User: How does a binder grip a site where small greasy patches of leucine and proline lie among charged side chains and exposed backbone? The target is D-dopachrome decarboxylase from Ornithodoros, and the binder is a 94-residue minibinder.

Target: MPLCTLKTNLVASLIPKDFHLKFVKYIASLLKKDIEKITLVVEPGVEISRAGSLDPNCYLSIQSINVFNAEKNKEYGPSLRSFIAENLPLQPNRIVITLLDLKATDLV

Starting binder: EEKRKVKKIRFKRGNKEIVLWAGGVEENGKYKFVFYIYPWDDKDKELKKKVKELTEKLKKEVGSKDKEITFEGTKKEIKKFLDKIKKKLEEILK

Folding the sequences together gives this model.
């Protein structure tokens, strides 16, 4: 049920071909969810500014039922940021992450 | 046999770290590569300035009008350009 969207202004040629499935596996392990339950969109070439700059950056949104809360997010956030910074050419401070808890009735 | 290739190289000296990231696509024996050079963080303002200046110099040298350094050539030409970038980054970190 985790719904994941990664948008970045990186051009597609800078994104490793294996990044998508590598990231899905990482998210599944981190959130303790079956890979089959994860939806991930990776969208390169999106015009995104951060801190008044168009320098390389990204925005990751993950929404899931009964996974996220304030305590767990303190561990999930840094882990996700480190994975992205190791696997994409982005400075850690240029990676924005939102983690949203959903109710079952939010998904149809 | 992948058409898309990505290469990451880290340059460290003391507290300074620069990352060279190169990504490209092969098309009919020609390679179109994008090179992105960035300091790991922005704490060292002089390093950031030197990396920015090098990036603009390299873009001008190869005629890239993009935000990134875009270079099209044969495999041999790409390797020569990559080696040139490596040497210049090592000089910045001295």
């Amino acid at each position: 049920m985790p719904l994941c969207t990664l948008k970045t202004n990186l051009v597609a040629s800078l994104i490793p071909k294996d990044f998508h499935l590598k990231f899905v596996k990482y998210i599944a392990s981190l959130l303790k969810k079956d890979i089959e339950k994860i939806t991930l969109v990776v969208e390169p070439g999106v015009e995104i500014s951060r801190a008044g700059s168009l320098d390389p950056n990204c925005y990751l949104s993950i929404q899931s039922i009964n996974v996220f809360n304030a305590e767990k997010n303190k561990e999930y956030g840094p882990s996700l940021r480190s994975f992205i910074a190791e696997n994409l050419p982005l400075q850690p401070n240029r990676i924005v992450i939102t983690l949203l808890d959903l109710k079952a009735t939010d998904l149809v | 046999e992948e058409k898309r290739k990505v290469k990451k190289i880290r340059f460290k000296r003391g507290n300074k770290e620069i990352v060279l990231w190169a990504g490209g696509v092969e098309e009919n024996g020609k390679y179109k590569f994008v090179f992105y050079i960035y300091p790991w963080d922005d704490k060292d303002k002089e390093l950031k300035k030197k990396v920015k200046e090098l990036t603009e110099k390299l873009k001008k040298e190869v005629g890239s009008k993009d935000k990134e350094i875009t270079f099209e050539g044969t495999k041999k030409e790409i390797k020569k350009f990559l080696d040139k970038i490596k040497k210049k980054l090592e000089e910045i970190l001295k």

Model: It has to cover nonpolar surface while giving nearby polar groups suitable partners. All structures and outcomes here are computed, with no experimental confirmation. Each variant carries substitutions in the binder and is compared with the parent sequence, the best design so far.

User: Binder K8 forms a salt bridge and a backbone hydrogen bond with target E86, while binder Y36 rests on target P56 and P89. Should K8->N with Y36->F be avoided?

Model: Yes, predicted binding drops. N8 hydrogen-bonds to the backbone of target A85 and E86, and F36 trades target P56 for L14. Binder K8 and R10 no longer pair with E86, and binder R4 loses its backbone hydrogen bonds, so weaker polar anchoring may be responsible.

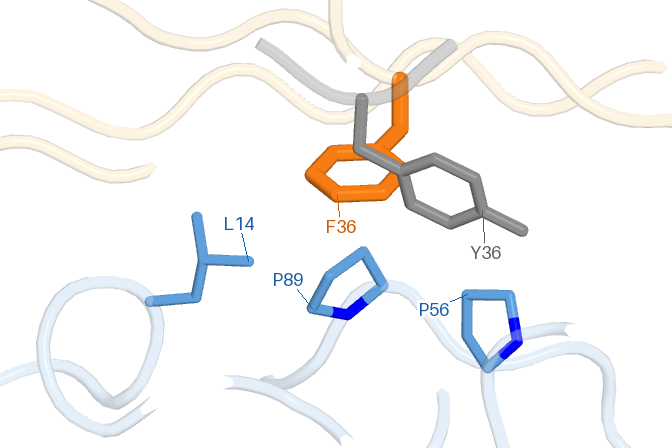
Y36->F near target L14, P56 and P89, with the old side chain gray, the new one orange and target residues blue. Each close-up shows one of several predicted models, with close polar atoms joined by dashes; a bond that most other predictions lack is treated as absent in the text.

User: Binder D41 grazes target Q91, and binder K67 hydrogen-bonds to the backbone of target L54. Does D41->W with K67->E weaken binding?

Model: Yes, in the model it does. W41 only skims target Q91 and P92, while E67 gives up the hydrogen bond and sits near target D55. Repulsion between those acids is a plausible cause.

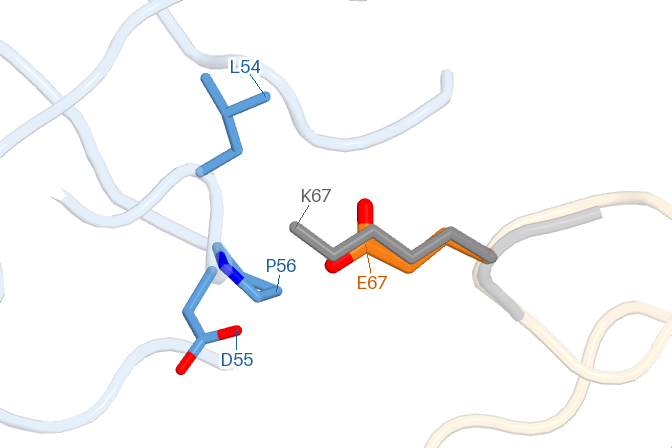
K67->E beside target L54, D55 and P56.

User: Binder E2 brushes target K17, and binder K8 pairs with target E86. Give me a call on E2->D with K8->E: keep, cut, or indifferent?

Model: Cut; predicted binding worsens. D2 gains a salt bridge to K17, but E8 hardly reaches E86, and binder R10 loses its bridge there too. That acidic target residue probably prefers positive neighbors.

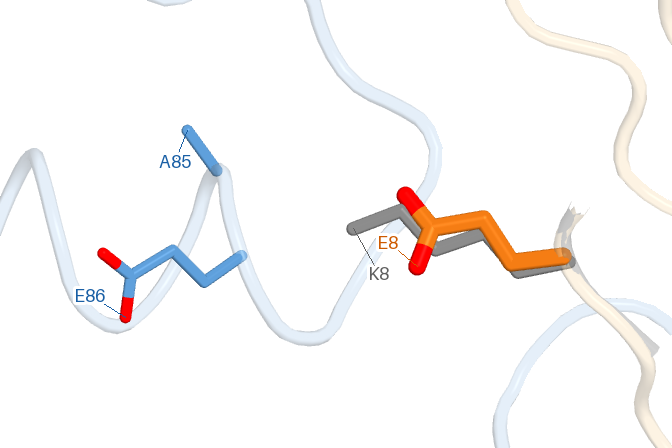
K8->E near target A85 and E86.

User: Binder D42 hydrogen-bonds to target Q91, and binder E68 lightly touches target V11. I'm tempted to drop D42->E with E68->D from the panel. Would that mean missing a better binder?

Model: No, drop it; modelled binding declines. E42 exchanges its hydrogen bond to Q91 for one to target N93 and a salt bridge to target R94, while D68 grazes target L14. These contacts don't explain the decline.

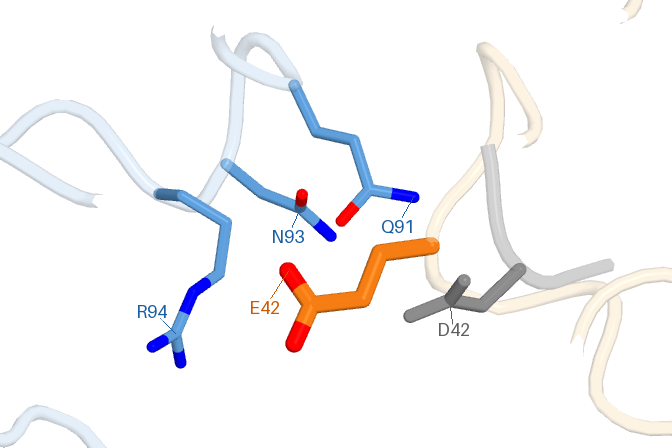
D42->E with target Q91, N93 and R94.

User: Binder R4 hydrogen-bonds to the backbone of target A12 and I15, and binder V34 leans on target L14. Assess whether R4->S with V34->A damages binding.

Model: It does; predicted binding suffers. S4 lies against target K17 without those hydrogen bonds, A34 scarcely reaches L14, and binder W21 stops packing against L14. Both shorter side chains give up contacts, so either could be responsible.

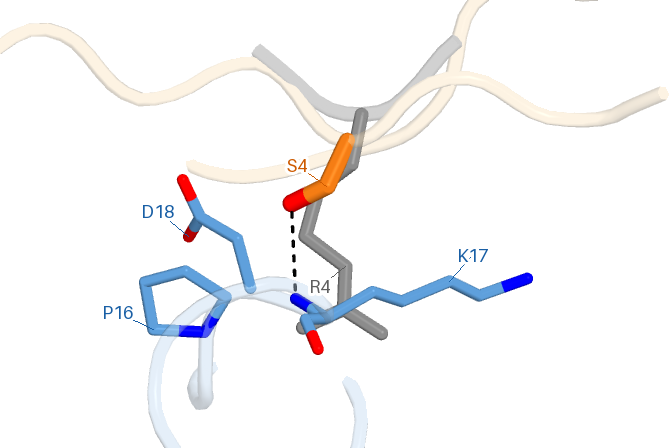
R4->S near target P16, K17 and D18, with the old binder laid onto the new pose.

User: Binder V6 sits on target P16, and binder Y36 on target P56 and P89. What does V6->I with Y36->F do to affinity?

Model: It is predicted to lower it. I6 adds contact with target L14 and I15, and F36 keeps both prolines. The missing tyrosine hydroxyl might matter, but the contacts show no clear cause.

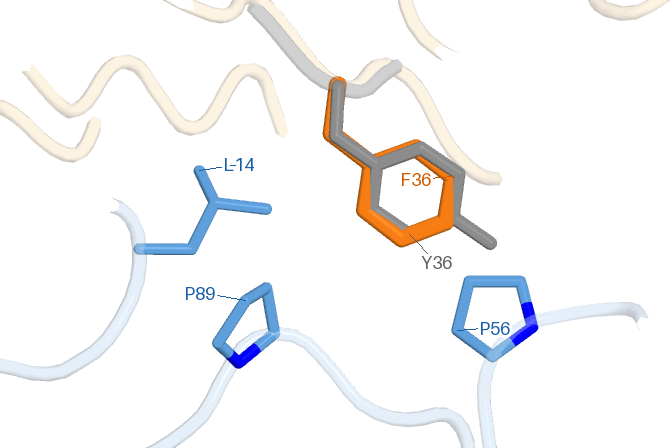
Y36->F among target L14, P56 and P89.

User: Binder P39 makes a backbone hydrogen bond to target Q91, near where binder Y36 meets target P56 and P89. Should Y36->F with P39->I be avoided?

Model: Yes, predicted binding drops sharply. Both positions keep their contacts, so the cause is unclear. Proline restricts the backbone and may hold this strand end in shape, though that substitution isn't tested alone.

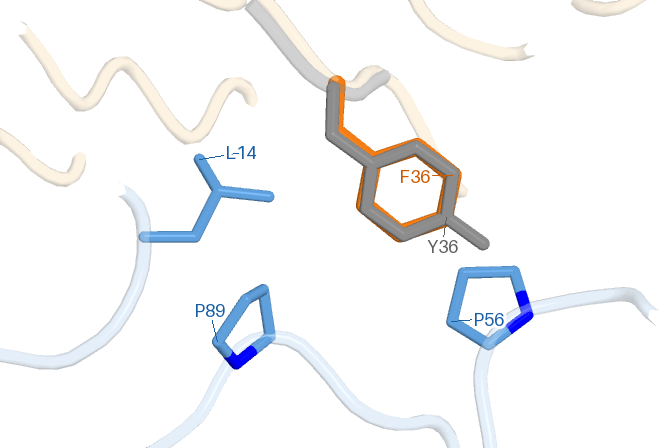
Y36->F with target L14, P56 and P89.

User: Binder K8 pairs with target E86, and binder G23 just brushes target S13 and L14. Does K8->H with G23->I weaken binding?

Model: Yes, according to the prediction. H8 touches E86 without the salt bridge, and I23 presses on L14. Binder R4 moves its hydrogen bonding from target A12 and I15 to S13, and binder V6 leaves target P16. Lost charge or added bulk may be unsettling the fit.

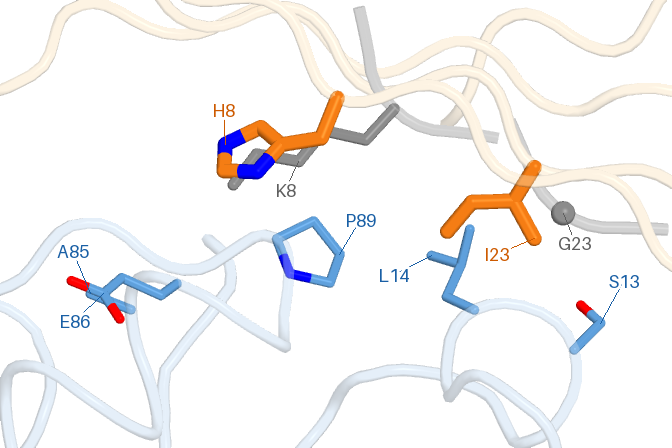
K8->H and G23->I with target S13, L14, A85, E86 and P89.

User: Binder K5 grazes target S13, and binder Y38 lies on target P89 and Q91. Keep, cut, or indifferent on K5->H with Y38->F?

Model: Cut; computed binding worsens. H5 makes no lasting contact, while F38 keeps the same partners. A hydroxyl may suit this partly polar stretch, but the contacts don't settle it.

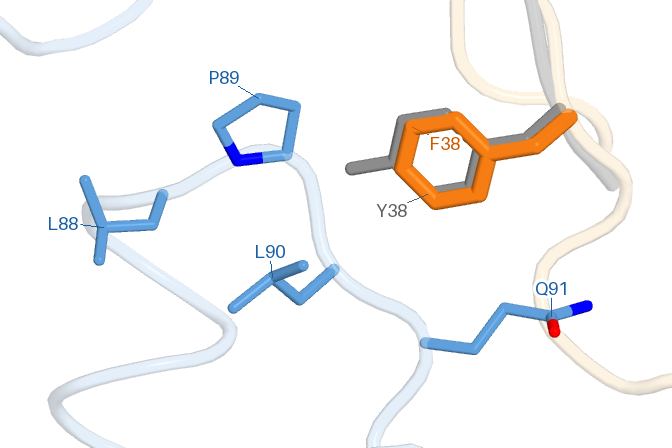
Y38->F beside target L88, P89, L90 and Q91.

User: Binder K67 hydrogen-bonds to the backbone of target L54, and binder E68 hardly reaches target V11. If I drop K67->L with E68->F, would I miss a better binder?

Model: Yes, keep it; it is predicted to bind better. L67 settles on target P56, and F68 covers target L10, V11, L14 and P56. Replacing charges with greasy side chains likely buries this nonpolar patch, though the credit belongs to the pair. This variant becomes the parent sequence.

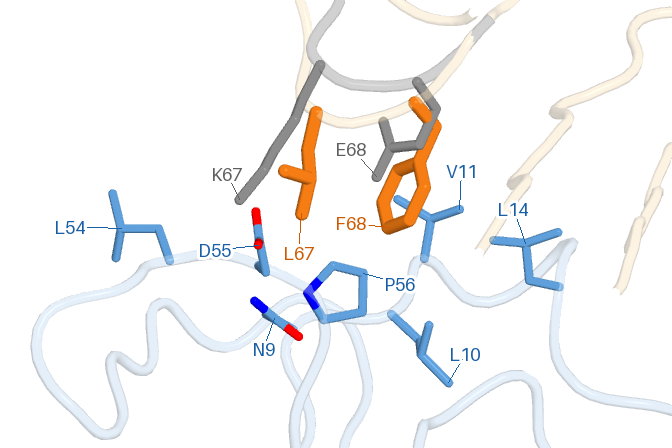
K67->L and E68->F with target N9, L10, V11, L14, L54, D55 and P56.

User: Binder V34 now touches target V11 and L14, while binder G23 skims target S13 and L14. Assess whether G23->A with V34->A damages binding.

Model: It does; binding suffers in the model. Both alanines touch L14, but A34 loses V11. The methyl added at 23 may not make up for the packing removed at 34.

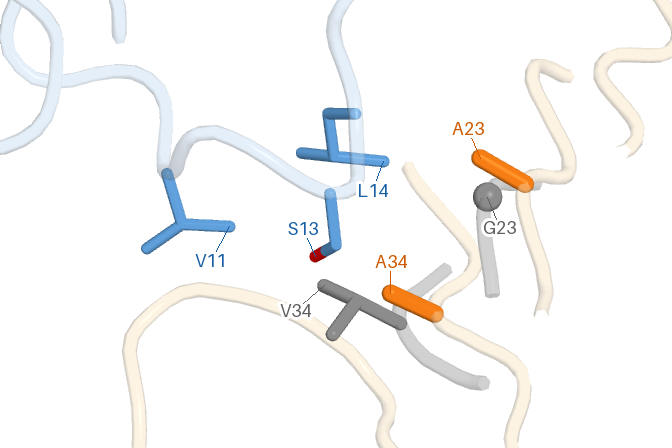
G23->A and V34->A near target V11, S13 and L14.

User: Binder V6 rests on target P16, and binder K8 hydrogen-bonds to the backbone of target E86 in this parent sequence. What does V6->Y with K8->R do to affinity?

Model: It lowers predicted affinity. Y6 still packs only against P16, and R8 keeps the hydrogen bond and adds a salt bridge to E86. Nothing in those contacts accounts for the loss.

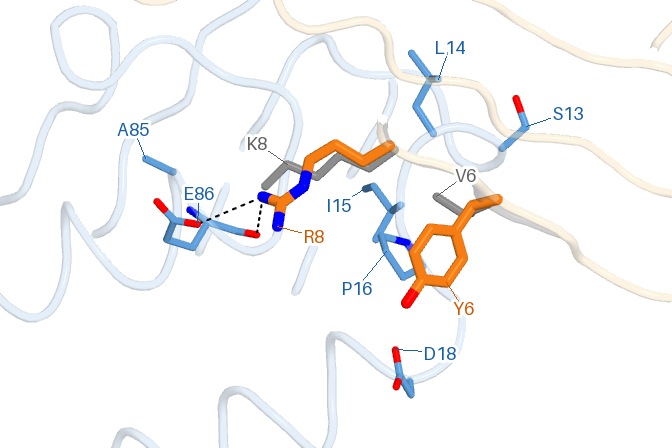
V6->Y and K8->R with target S13, L14, I15, P16, D18, A85 and E86.

User: Binder D42 hydrogen-bonds to target Q91 and N93, and binder V6 touches target P16. Should V6->Y with D42->E be avoided?

Model: Not necessarily; it's predicted to be neutral. Y6 spreads over target S13 through P16 and hydrogen-bonds to the S13 backbone. E42 swaps its hydrogen bonds for a salt bridge to target R94, while binder L67 loses target P56 and binder F68 loses target L10. Gains and losses may cancel, and the parent sequence stays.

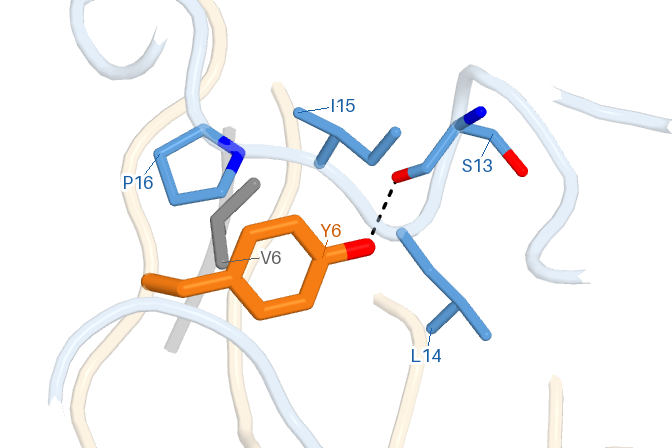
V6->Y along target S13, L14, I15 and P16.

User: Binder K8 holds the backbone of target E86, and binder V34 touches target V11 and L14. Does K8->R with V34->A weaken binding?

Model: No, predicted binding looks unaffected. R8 adds a salt bridge to E86, perhaps offsetting A34's loss of V11. Neither substitution is carried forward.

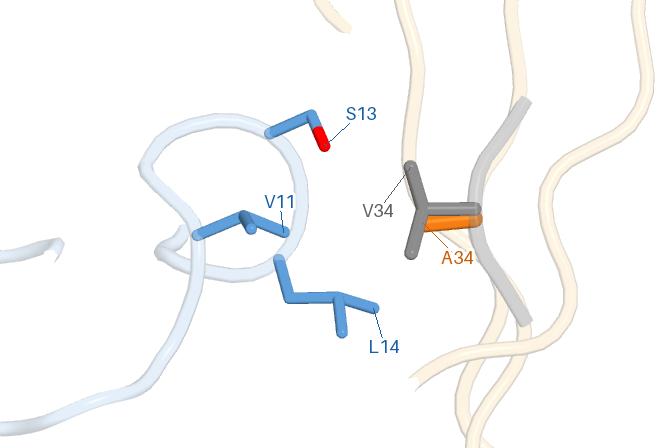
V34->A near target V11, S13 and L14.

User: Binder V6 sits on target P16, while binder F71 has no stable target contact. What's your call on V6->Y with F71->K?

Model: Keep; predicted binding improves, making this the parent sequence. Y6 covers target S13, L14 and P16 and hydrogen-bonds to the S13 backbone, and binder R4 gains a backbone hydrogen bond with target K17. Tyrosine offers both a ring and a hydrogen-bond donor, which seems to suit this spot. Yet it brings no gain in the other pairings, so K71 may help indirectly despite staying off the target.

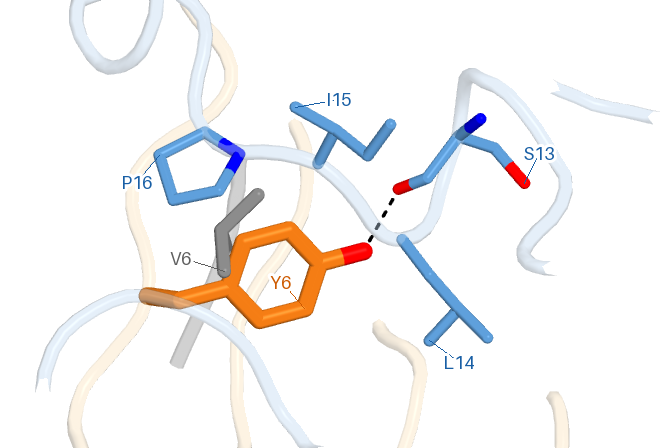
V6->Y against target S13, L14, I15 and P16.

User: Binder Y36 lies on target P56 and P89, and binder Y38 on target P89 and Q91. Would dropping Y36->W with Y38->R mean missing a better binder?

Model: No, drop it; predicted binding declines steeply. W36 extends to target L90 and Q91, and R38 leaves P89 and hydrogen-bonds to the backbone of target A85 and L90. Binder R4 loses its hydrogen bonds to target I15 and K17, suggesting that the larger side chains shift the whole fit.

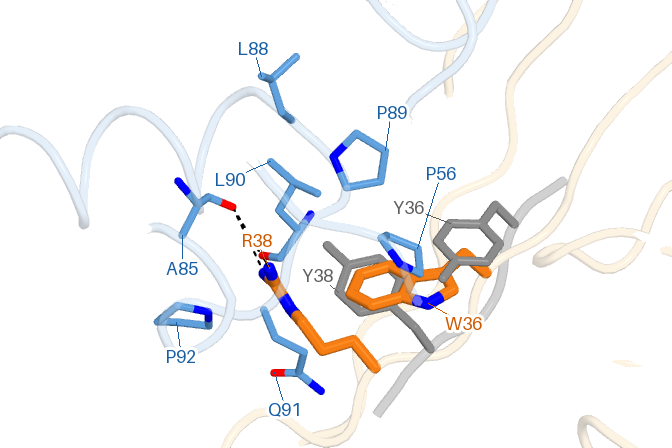
Y36->W and Y38->R with target P56, A85, L88, P89, L90, Q91 and P92.

User: Binder K8 now hydrogen-bonds to the backbone of target A85 and touches E86, while binder V34 grazes target L14. Assess whether K8->R with V34->A damages binding in this parent sequence.

Model: It does; predicted binding suffers badly. R8 forms a salt bridge to E86 and A34 packs against L14, but binder R4 lets go of target S13, I15 and K17. The same pair is neutral before Y6 and K71 arrive, so its effect appears to depend on the surrounding sequence.

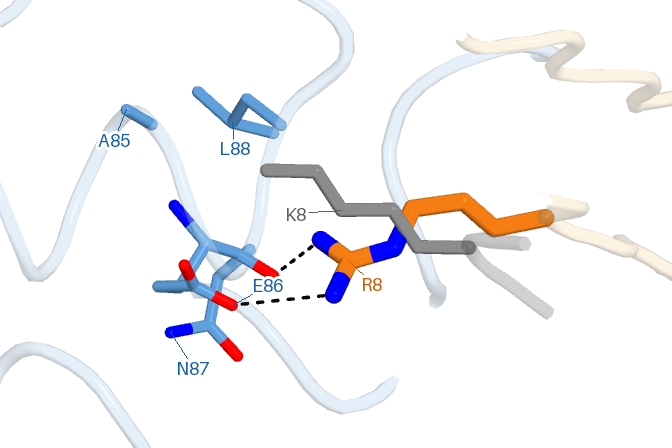
K8->R near target A85, E86, N87 and L88.

User: Which design comes out best, and what does this target want?

Model: The best carries V6->Y, K67->L, E68->F and F71->K. It is predicted to bind far better than the start, with a confidently modelled interface.

Final binder: EEKRKYKKIRFKRGNKEIVLWAGGVEENGKYKFVFYIYPWDDKDKELKKKVKELTEKLKKEVGSKDLFITKEGTKKEIKKFLDKIKKKLEEILK

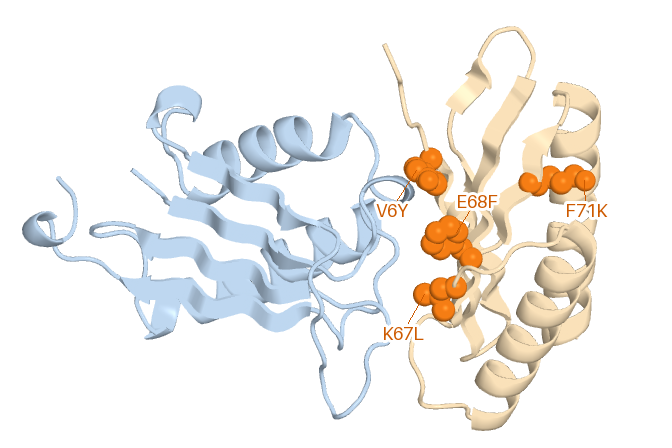
The whole final complex, with the target pale blue, the binder pale orange and side chains that differ from the start as orange spheres.

Model: The predictions favor nonpolar cover bordered by hydrogen bonds. Binder L67 and F68 cover target P56, V11 and L14, while binder W21, Y36, Y38 and W40 lay aromatic rings over the target's prolines. Along target A12 to K17, they favor long side chains that reach the backbone: binder R4, and Y6 when accompanied by K71. Binder K8 and R10 supply positive charge near target E86, and binder P39 and D42 hydrogen-bond to target Q91.

Since substitutions come in pairs, the cautions are tentative. The predictions disfavor an acid at binder 67, losing the positive charge at 4 or 8, and replacing P39 or the tyrosines at 36 and 38. Enlarging binder G23 or shrinking V34 brings no predicted gain. Nor does an extra salt bridge ensure one, so each new contact is best judged alongside the packing and backbone hydrogen bonds it displaces.